# Designing a minibinder for a cupin type-2 domain

The surface this binder covers on its target, a cupin type-2 domain-containing protein, consists of a short helix, the loops on either side and the neighboring strands. The binder is an 86-residue helical miniprotein that meets this surface with its second and third helices. All structures and outcomes here come from computation rather than measurement, so real binding may differ.

Target sequence: MFLVKPNEASPIRIDLAQKLGSFQDTWSPKIIAGLNGQEVKLARLEGDFEWHSHPGADELFLVLEGRFTMEFRDRRVEMNVGQMIVVPRGVEHRPVSAESCSVLLFEPAGVVNTGDAASSERSTKGTWI

Starting binder: GLEALFEELVVALRALSFREIVEFYREAQRRAARRGPRLRRRVARANEALAEESGRYPRLPRSGAMSREELLSLLDRFIDALEAAQ

In silico complex, binder last:
Amino acid sequence: MFLVKPNEASPIRIDLAQKLGSFQDTWSPKIIAGLNGQEVKLARLEGDFEWHSHPGADELFLVLEGRFTMEFRDRRVEMNVGQMIVVPRGVEHRPVSAESCSVLLFEPAGVVNTGDAASSERSTKGTWI
Amino acid sequence: GLEALFEELVVALRALSFREIVEFYREAQRRAARRGPRLRRRVARANEALAEESGRYPRLPRSGAMSREELLSLLDRFIDALEAAQ
């Protein structure tokens, strides 16, 4: 039996429920892992976000709790628990949720959540938790 | 004592659904925050420890899950024990 020390960069198990339970703010992605130049983030969605696109990045959304609608200029996609969507770079979109929804995001490091929309108090690259 | 309450919570968490576990951690933080920033930080660390320990073992059947009332009572006792230990 081997002891694995935290400071030796050993892989750790990430518990999504514990991470989600550690924050309450909405539209404020939290970074929980990094891999291959990309980041895994968690976010709570409630209400309407800005119309935006990410010219240089594709972005994956996976619903962990609740539901939301992904609005595109020409259609709407309903998103429920266990479903995912990849928004291709350059595609304008707006997440909308009538009630609280928790999602996992997967995208390149350094992506600002508001993308090419005007900067606002909600603009962030994310915070590690 | 504190160690026994921790072990009871570990077992309880193993029988909960994902949504119930998220709500447990949120409720723990909420209750601790009403008592002050030091206890809030200690409960945050305890939640990390609960997740680490409960994650070492297989899930338990939902049929053995305690009621929400029983779980919140256990949580309150655990938070009280954490506060008393500081």

Each candidate makes one or more substitutions in the running best, initially the starting binder, and is compared with it.

## Helix 2 and the target's short helix

Problem: Binder F18 rests against target L16, A17, L20, L64 and E65. Which better describes the F18W candidate: a stronger predicted binder than the running best, or a weaker one?

Solution: A far weaker one. No reliable bound arrangement emerges, probably because tryptophan's double ring is too large for this mostly hydrophobic site.

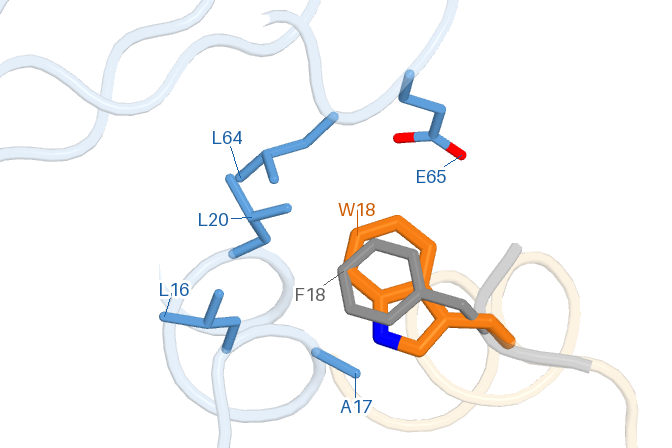
F18W beside target L16, A17, L20, L64 and E65, with the old side chain in gray, the new one in orange and target residues in blue. Each close-up shows one of several predicted models, with close polar atoms joined by dashes; the text counts only contacts that most of the models share.

Problem: Binder Q29 only grazes target G21. What's the predicted binding verdict on Q29N?

Solution: Favorable: stronger binding. N29 hydrogen-bonds to the backbone of target G21, so the shorter side chain seems to put its amide at a better distance. Q29N joins the running best.

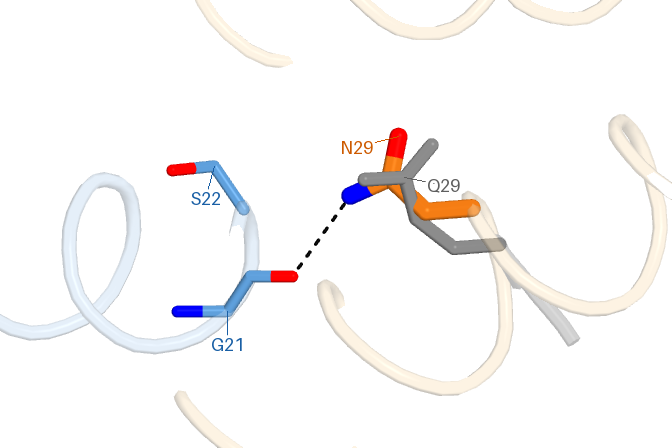
Q29N beside target G21 and S22.

Problem: Binder R19 brushes target E65. If I order the R19Q candidate, should I expect it to bind better or worse than the running best?

Solution: Neither; the prediction is about the same. Glutamine lightly touches target L64, E65 and V81, and arginine's charge apparently adds little here. R19 stays.

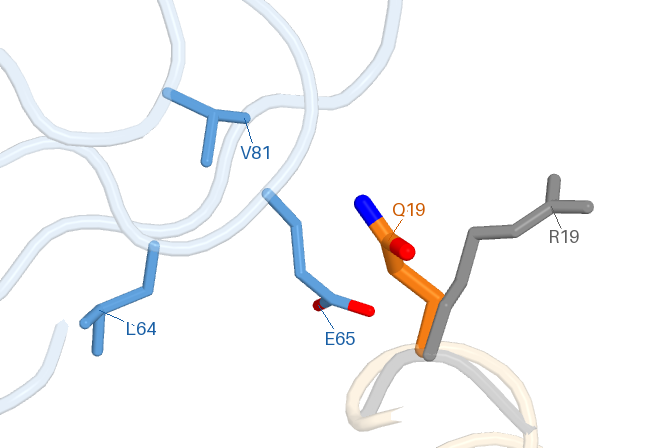
R19Q beside target L64, E65 and V81.

## Where helices 2 and 3 meet the target

Problem: Binder A51, in helix 3, sits against target D15 and Q18. Should I expect A51I to leave binding intact, or change it?

Solution: Change it, much for the worse, with no dependable complex predicted. A methyl group fits against these polar residues, whereas branched isoleucine likely pushes the surfaces apart.

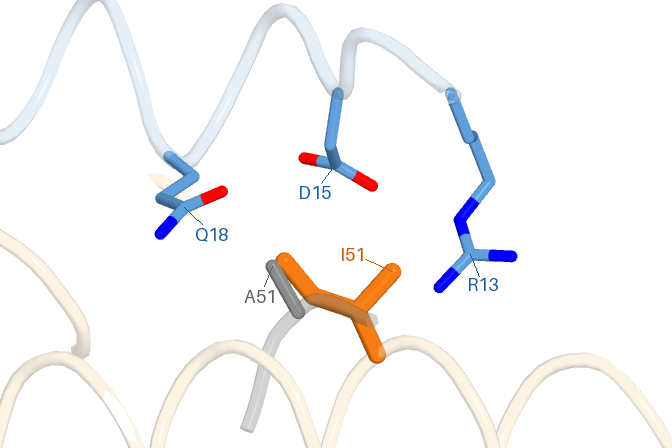
A51I beside target R13, D15 and Q18.

Problem: Binder V22 nestles against target A17, L20 and E65. Is V22P predicted to make a stronger binder or a weaker one?

Solution: A much weaker one, with no convincing placement on the target. Proline lacks the backbone NH that a helix needs and may distort helix 2 at the center of the interface.

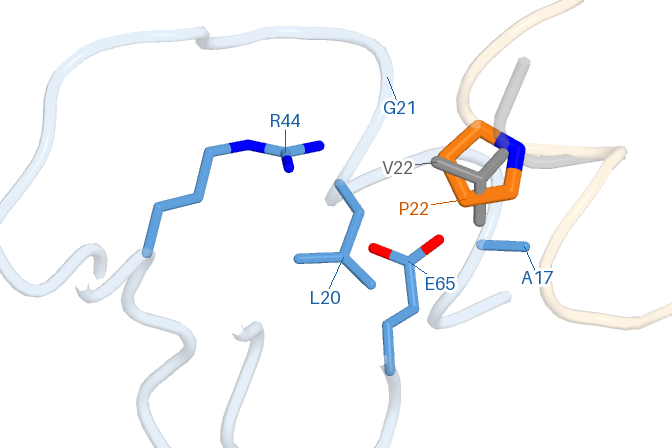
V22P beside target A17, L20, G21, R44 and E65.

Problem: Binder G55, in helix 3, makes glancing contact with target R13. What's the computed verdict on G55Q?

Solution: Unfavorable: weaker binding. Glutamine lies against target R13, but the added contact does not pay off. A side chain here may crowd the arginine.

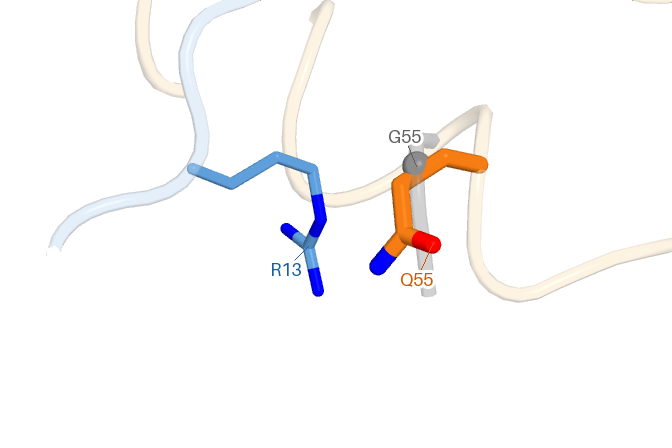
G55Q beside target R13.

Problem: Binder N29 hydrogen-bonds to the backbone of target G21. Would the N29E candidate be expected to bind better or worse?

Solution: Worse; predicted binding drops. The hydrogen bond disappears and glutamate only skims target G21. It is as long as the original glutamine and cannot donate to a backbone carbonyl, which may explain the loss.

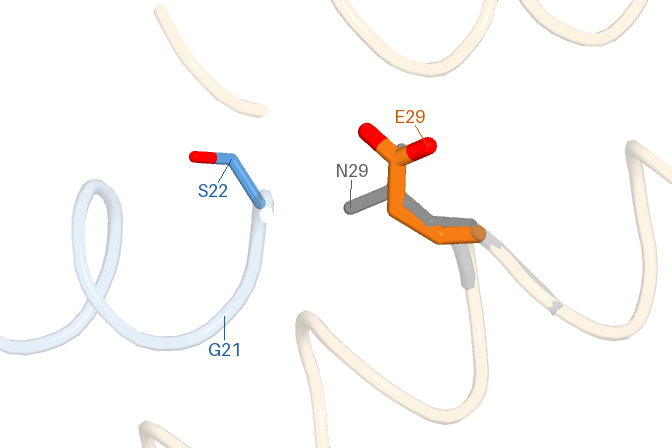
N29E beside target G21 and S22.

Problem: Binder Y25 lies across target A17, Q18 and G21. Does Y25P leave modelled binding intact, or change it?

Solution: It changes it greatly, for the worse, and the binder finds no clear position. Proline removes a broad aromatic surface and probably disrupts the helix too.

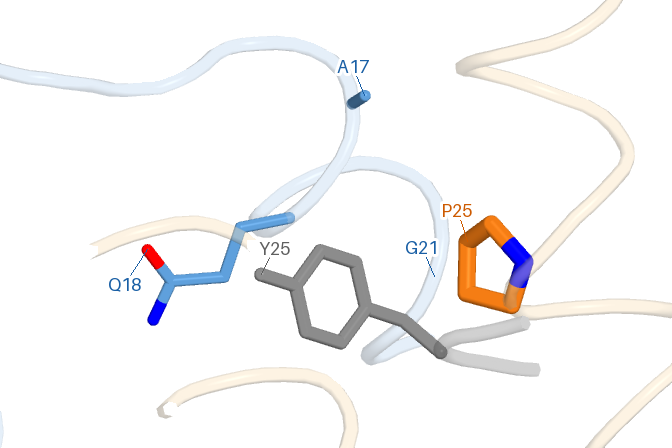
Y25P beside target A17, Q18 and G21.

Problem: Binder I21 leans on target A17. Is the I21T candidate a stronger or a weaker predicted binder?

Solution: A stronger one. Threonine still rests on target A17, so the contacts do not explain the gain, though a smaller branched residue may let the helices settle more comfortably. I21T is carried forward.

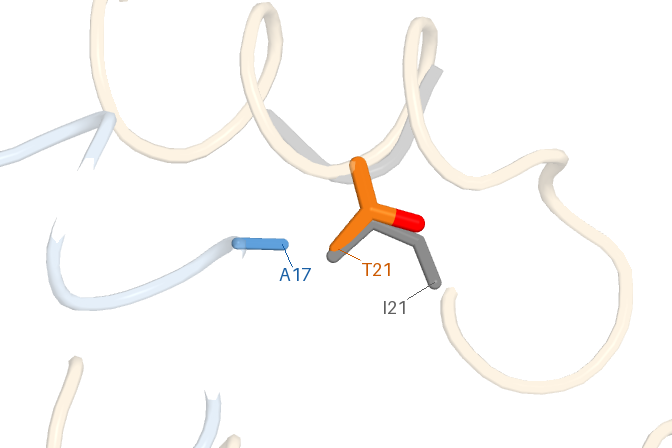
I21T beside target A17.

## The hydrophobic patch and the target's R13 loop

Problem: Binder F18 and V22 share target A17, L20 and E65, with F18 also reaching target L16 and L64. Binder E52 forms a salt bridge and a backbone hydrogen bond with target R13. What's the predicted verdict on F18Y, V22I and E52T together?

Solution: Strongly unfavorable, with no trustworthy bound structure. Two central side chains grow while a charge pair is removed, and this candidate alone cannot say which matters.

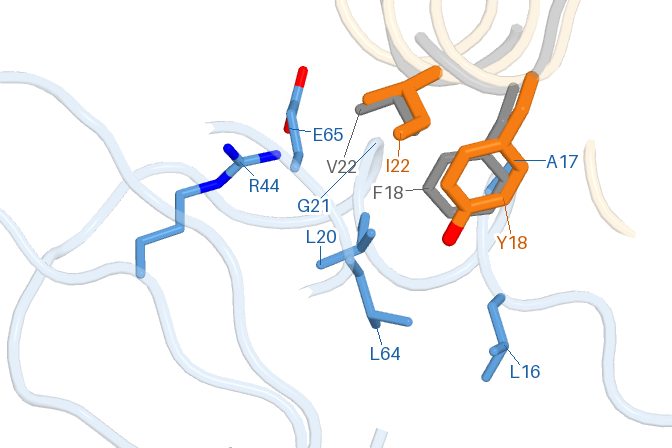
F18Y and V22I beside target L16, A17, L20, G21, R44, L64 and E65.

Problem: E52R alone reverses the charge of the binder residue that pairs with target R13. Should I expect better or worse binding?

Solution: Neither; predicted binding is about the same. The salt bridge goes but the backbone hydrogen bond remains, suggesting that the charge pair is dispensable. The running best keeps E52.

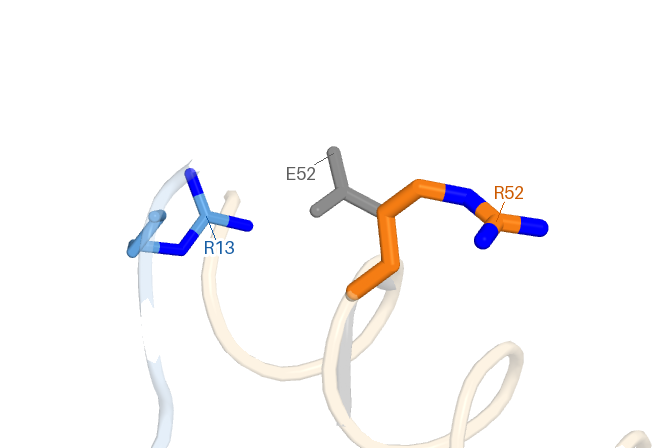
E52R beside target R13.

Problem: V22E puts an acid where the binder's valine meets target A17, L20 and E65. Should I expect binding to stay intact, or change?

Solution: Change, sharply for the worse, and no credible complex is predicted. Glutamate is longer than valine and would likely bury a negative charge beside target E65.

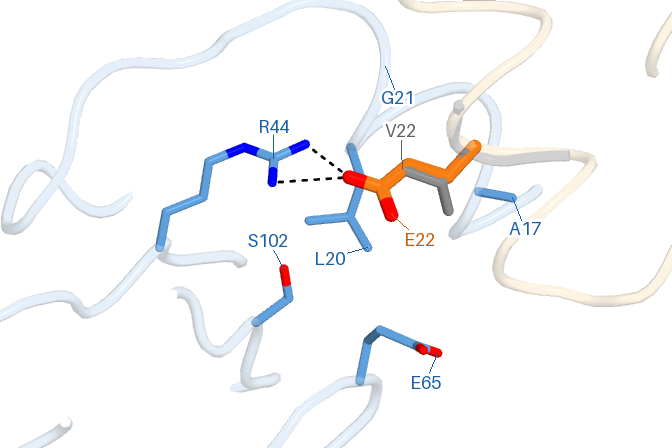
V22E beside target A17, L20, G21, R44, E65 and S102.

Problem: F18Y alone adds a hydroxyl to the binder ring that touches target L16, A17, L20, L64 and E65. Is the predicted binding stronger or weaker?

Solution: Far weaker. Tyrosine keeps target A17 and E65 but loses all three leucines, so the site seems to have no room for a polar tip. This substitution could by itself account for the triple candidate's decline.

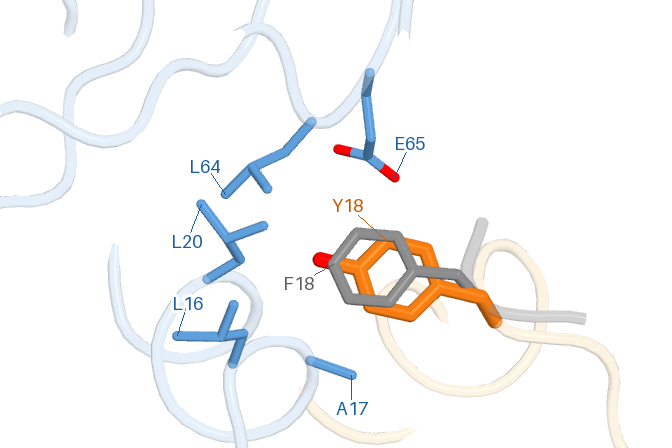
F18Y beside target L16, A17, L20, L64 and E65.

## The rim and the binder's outer surface

Problem: Binder R19 has only a passing contact with target E65. What's the modelled binding verdict on R19F?

Solution: Indifferent: no real change. The ring settles against target E65 without benefit. Since glutamine is also neutral, this looks like a tolerant rim position, and R19 stays.

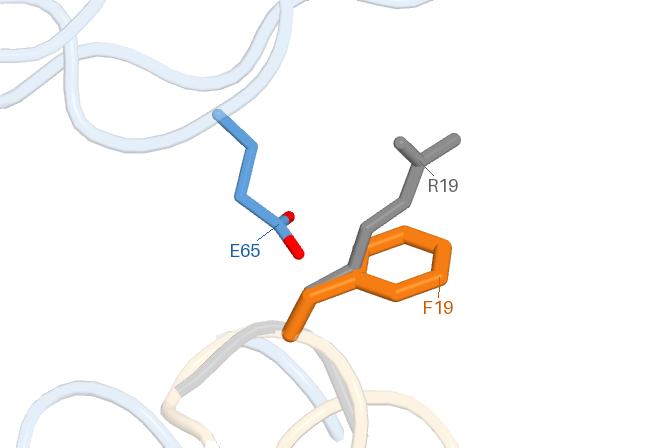
R19F beside target E65.

Problem: Binder E7, in helix 1, has no lasting contact with the target. Is an E7R candidate expected to bind better or worse?

Solution: Better; predicted binding improves. Arginine makes no lasting contact either, so the interface offers no explanation. An effect on the binder's fold or overall charge is possible. E7R enters the running best.

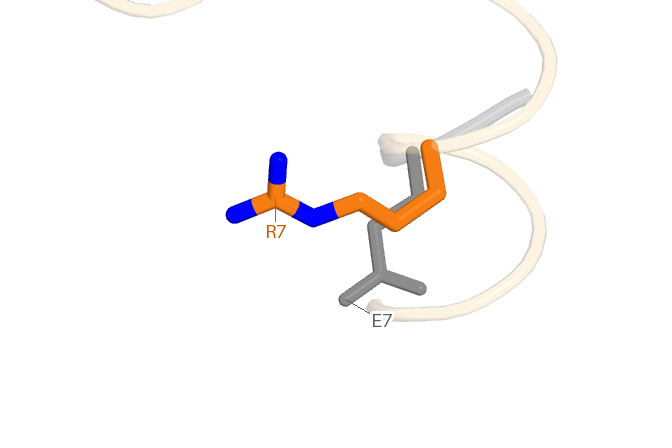
E7R, with no target residue close enough to be drawn.

## The contact faces and their surroundings

Problem: Y25H places a smaller ring where the binder's tyrosine covers target A17, Q18 and G21. Does predicted binding stay intact, or change?

Solution: It changes, much for the worse. Histidine holds on to target Q18 and G21 but loses A17. Together with the proline result, this suggests that the target's helix needs a large ring lying across it.

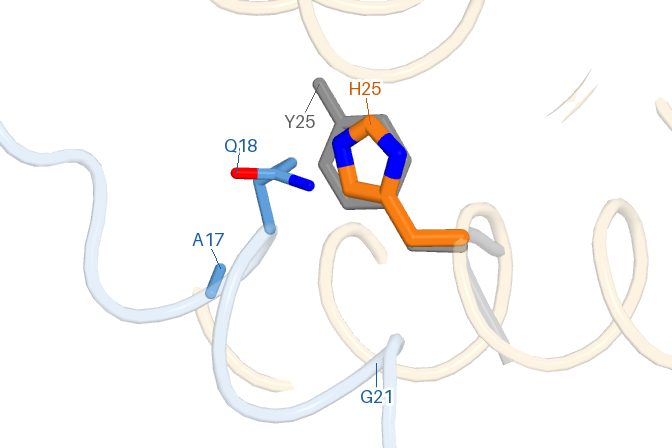
Y25H beside target A17, Q18 and G21.

Problem: Binder G55 scarcely reaches target R13. Does G55D give a stronger or a weaker predicted binder?

Solution: A weaker one, even though aspartate presses against target R13 and forms a salt bridge with it. Glutamine also loses here, so glycine's small size or backbone freedom probably matters more than added contact.

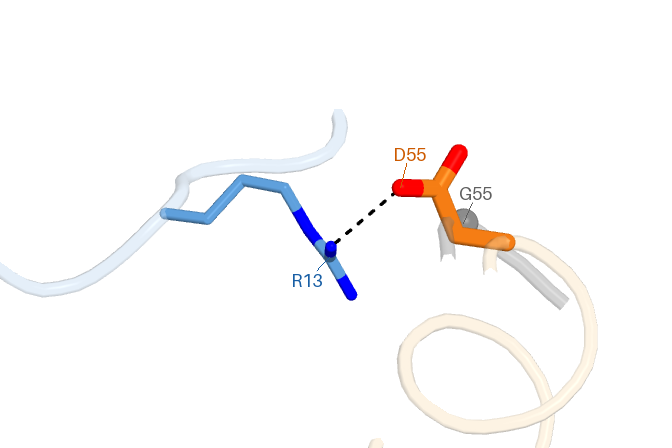
G55D beside target R13.

Problem: V22M keeps the binder hydrophobic where valine meets target A17, L20 and E65. What's the computed verdict?

Solution: Strongly unfavorable. Methionine touches the same target residues, but binder Y25 loses target G21 while binder R19 comes to rest on target E65. The longer side chain seems to shift helix 2 out of its seat.

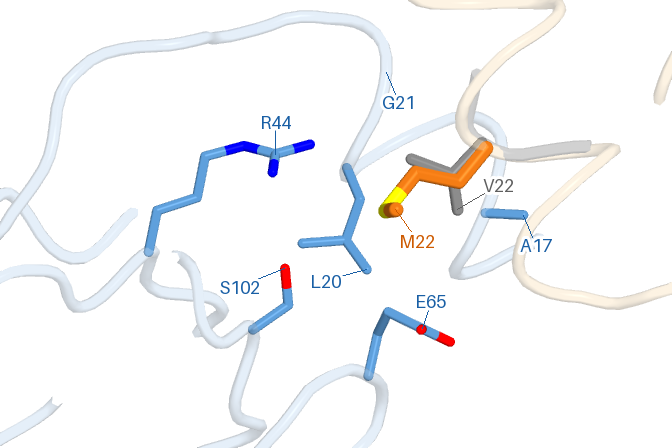
V22M beside target A17, L20, G21, R44, E65 and S102.

Problem: Binder E23, in helix 2, and S63, in a loop, make no persistent target contact, while binder E52 holds target R13 by a salt bridge and a backbone hydrogen bond. Should I expect E23R, E52D and S63R together to bind better or worse?

Solution: Better; predicted binding improves. D52 keeps both links to target R13, and neither new arginine steadily touches the target. The contacts do not explain the gain, and no single substitution can take the credit. All three are kept.

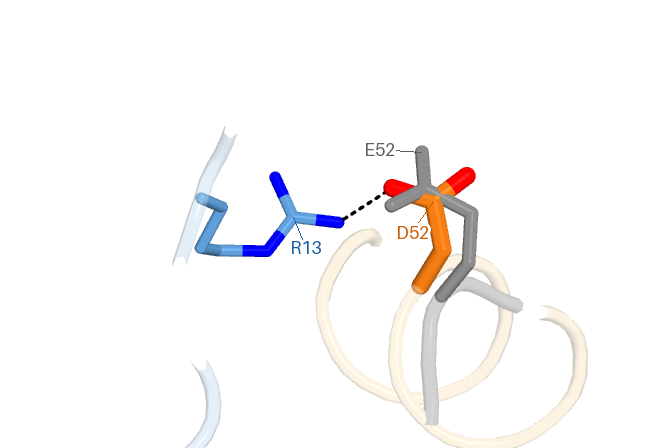
E52D beside target R13.

## What this target wants from a binder

The best design overall carries E7R, I21T, E23R, Q29N, E52D and S63R. It is predicted to bind far better than the starting binder, with a confidently modelled interface.

Final binder: GLEALFRELVVALRALSFRETVRFYREANRRAARRGPRLRRRVARANEALADESGRYPRLPRRGAMSREELLSLLDRFIDALEAAQ

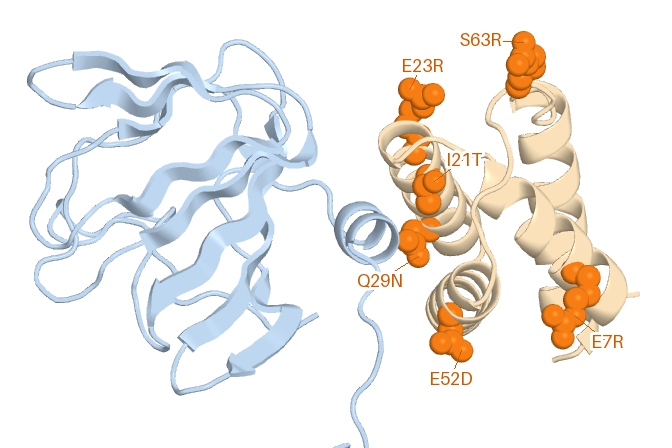
The whole final complex, with the target in pale blue, the binder in pale orange and the side chains that differ from the start as orange spheres.

The predictions favor a close fit between binder helix 2 and the target's short helix, carried by binder positions 18, 22 and 25. They prefer phenylalanine at 18 against the target's leucines, compact valine at 22 beside target A17 and L20, and tyrosine at 25 across target A17, Q18 and G21. Around this core they favor binder T21 on target A17 and binder N29 hydrogen-bonded to the backbone of target G21. Binder R26 hydrogen-bonds to target Q24, though no candidate tests its importance.

In binder helix 3, the predictions favor small residues, alanine at 51 and glycine at 55. Position 52 keeps its backbone hydrogen bond to target R13 with either charge, and position 19 is similarly tolerant. Arginines away from the interface accompany predicted gains, for reasons that remain unclear.

On the binder, the predictions argue against a larger or more polar ring at 18, longer or charged side chains at 22, a smaller ring at 25, glutamate at 29, added bulk at 51 or 55, and proline in the contact face of helix 2. An extra contact, even a salt bridge, does not by itself improve predicted binding to this target.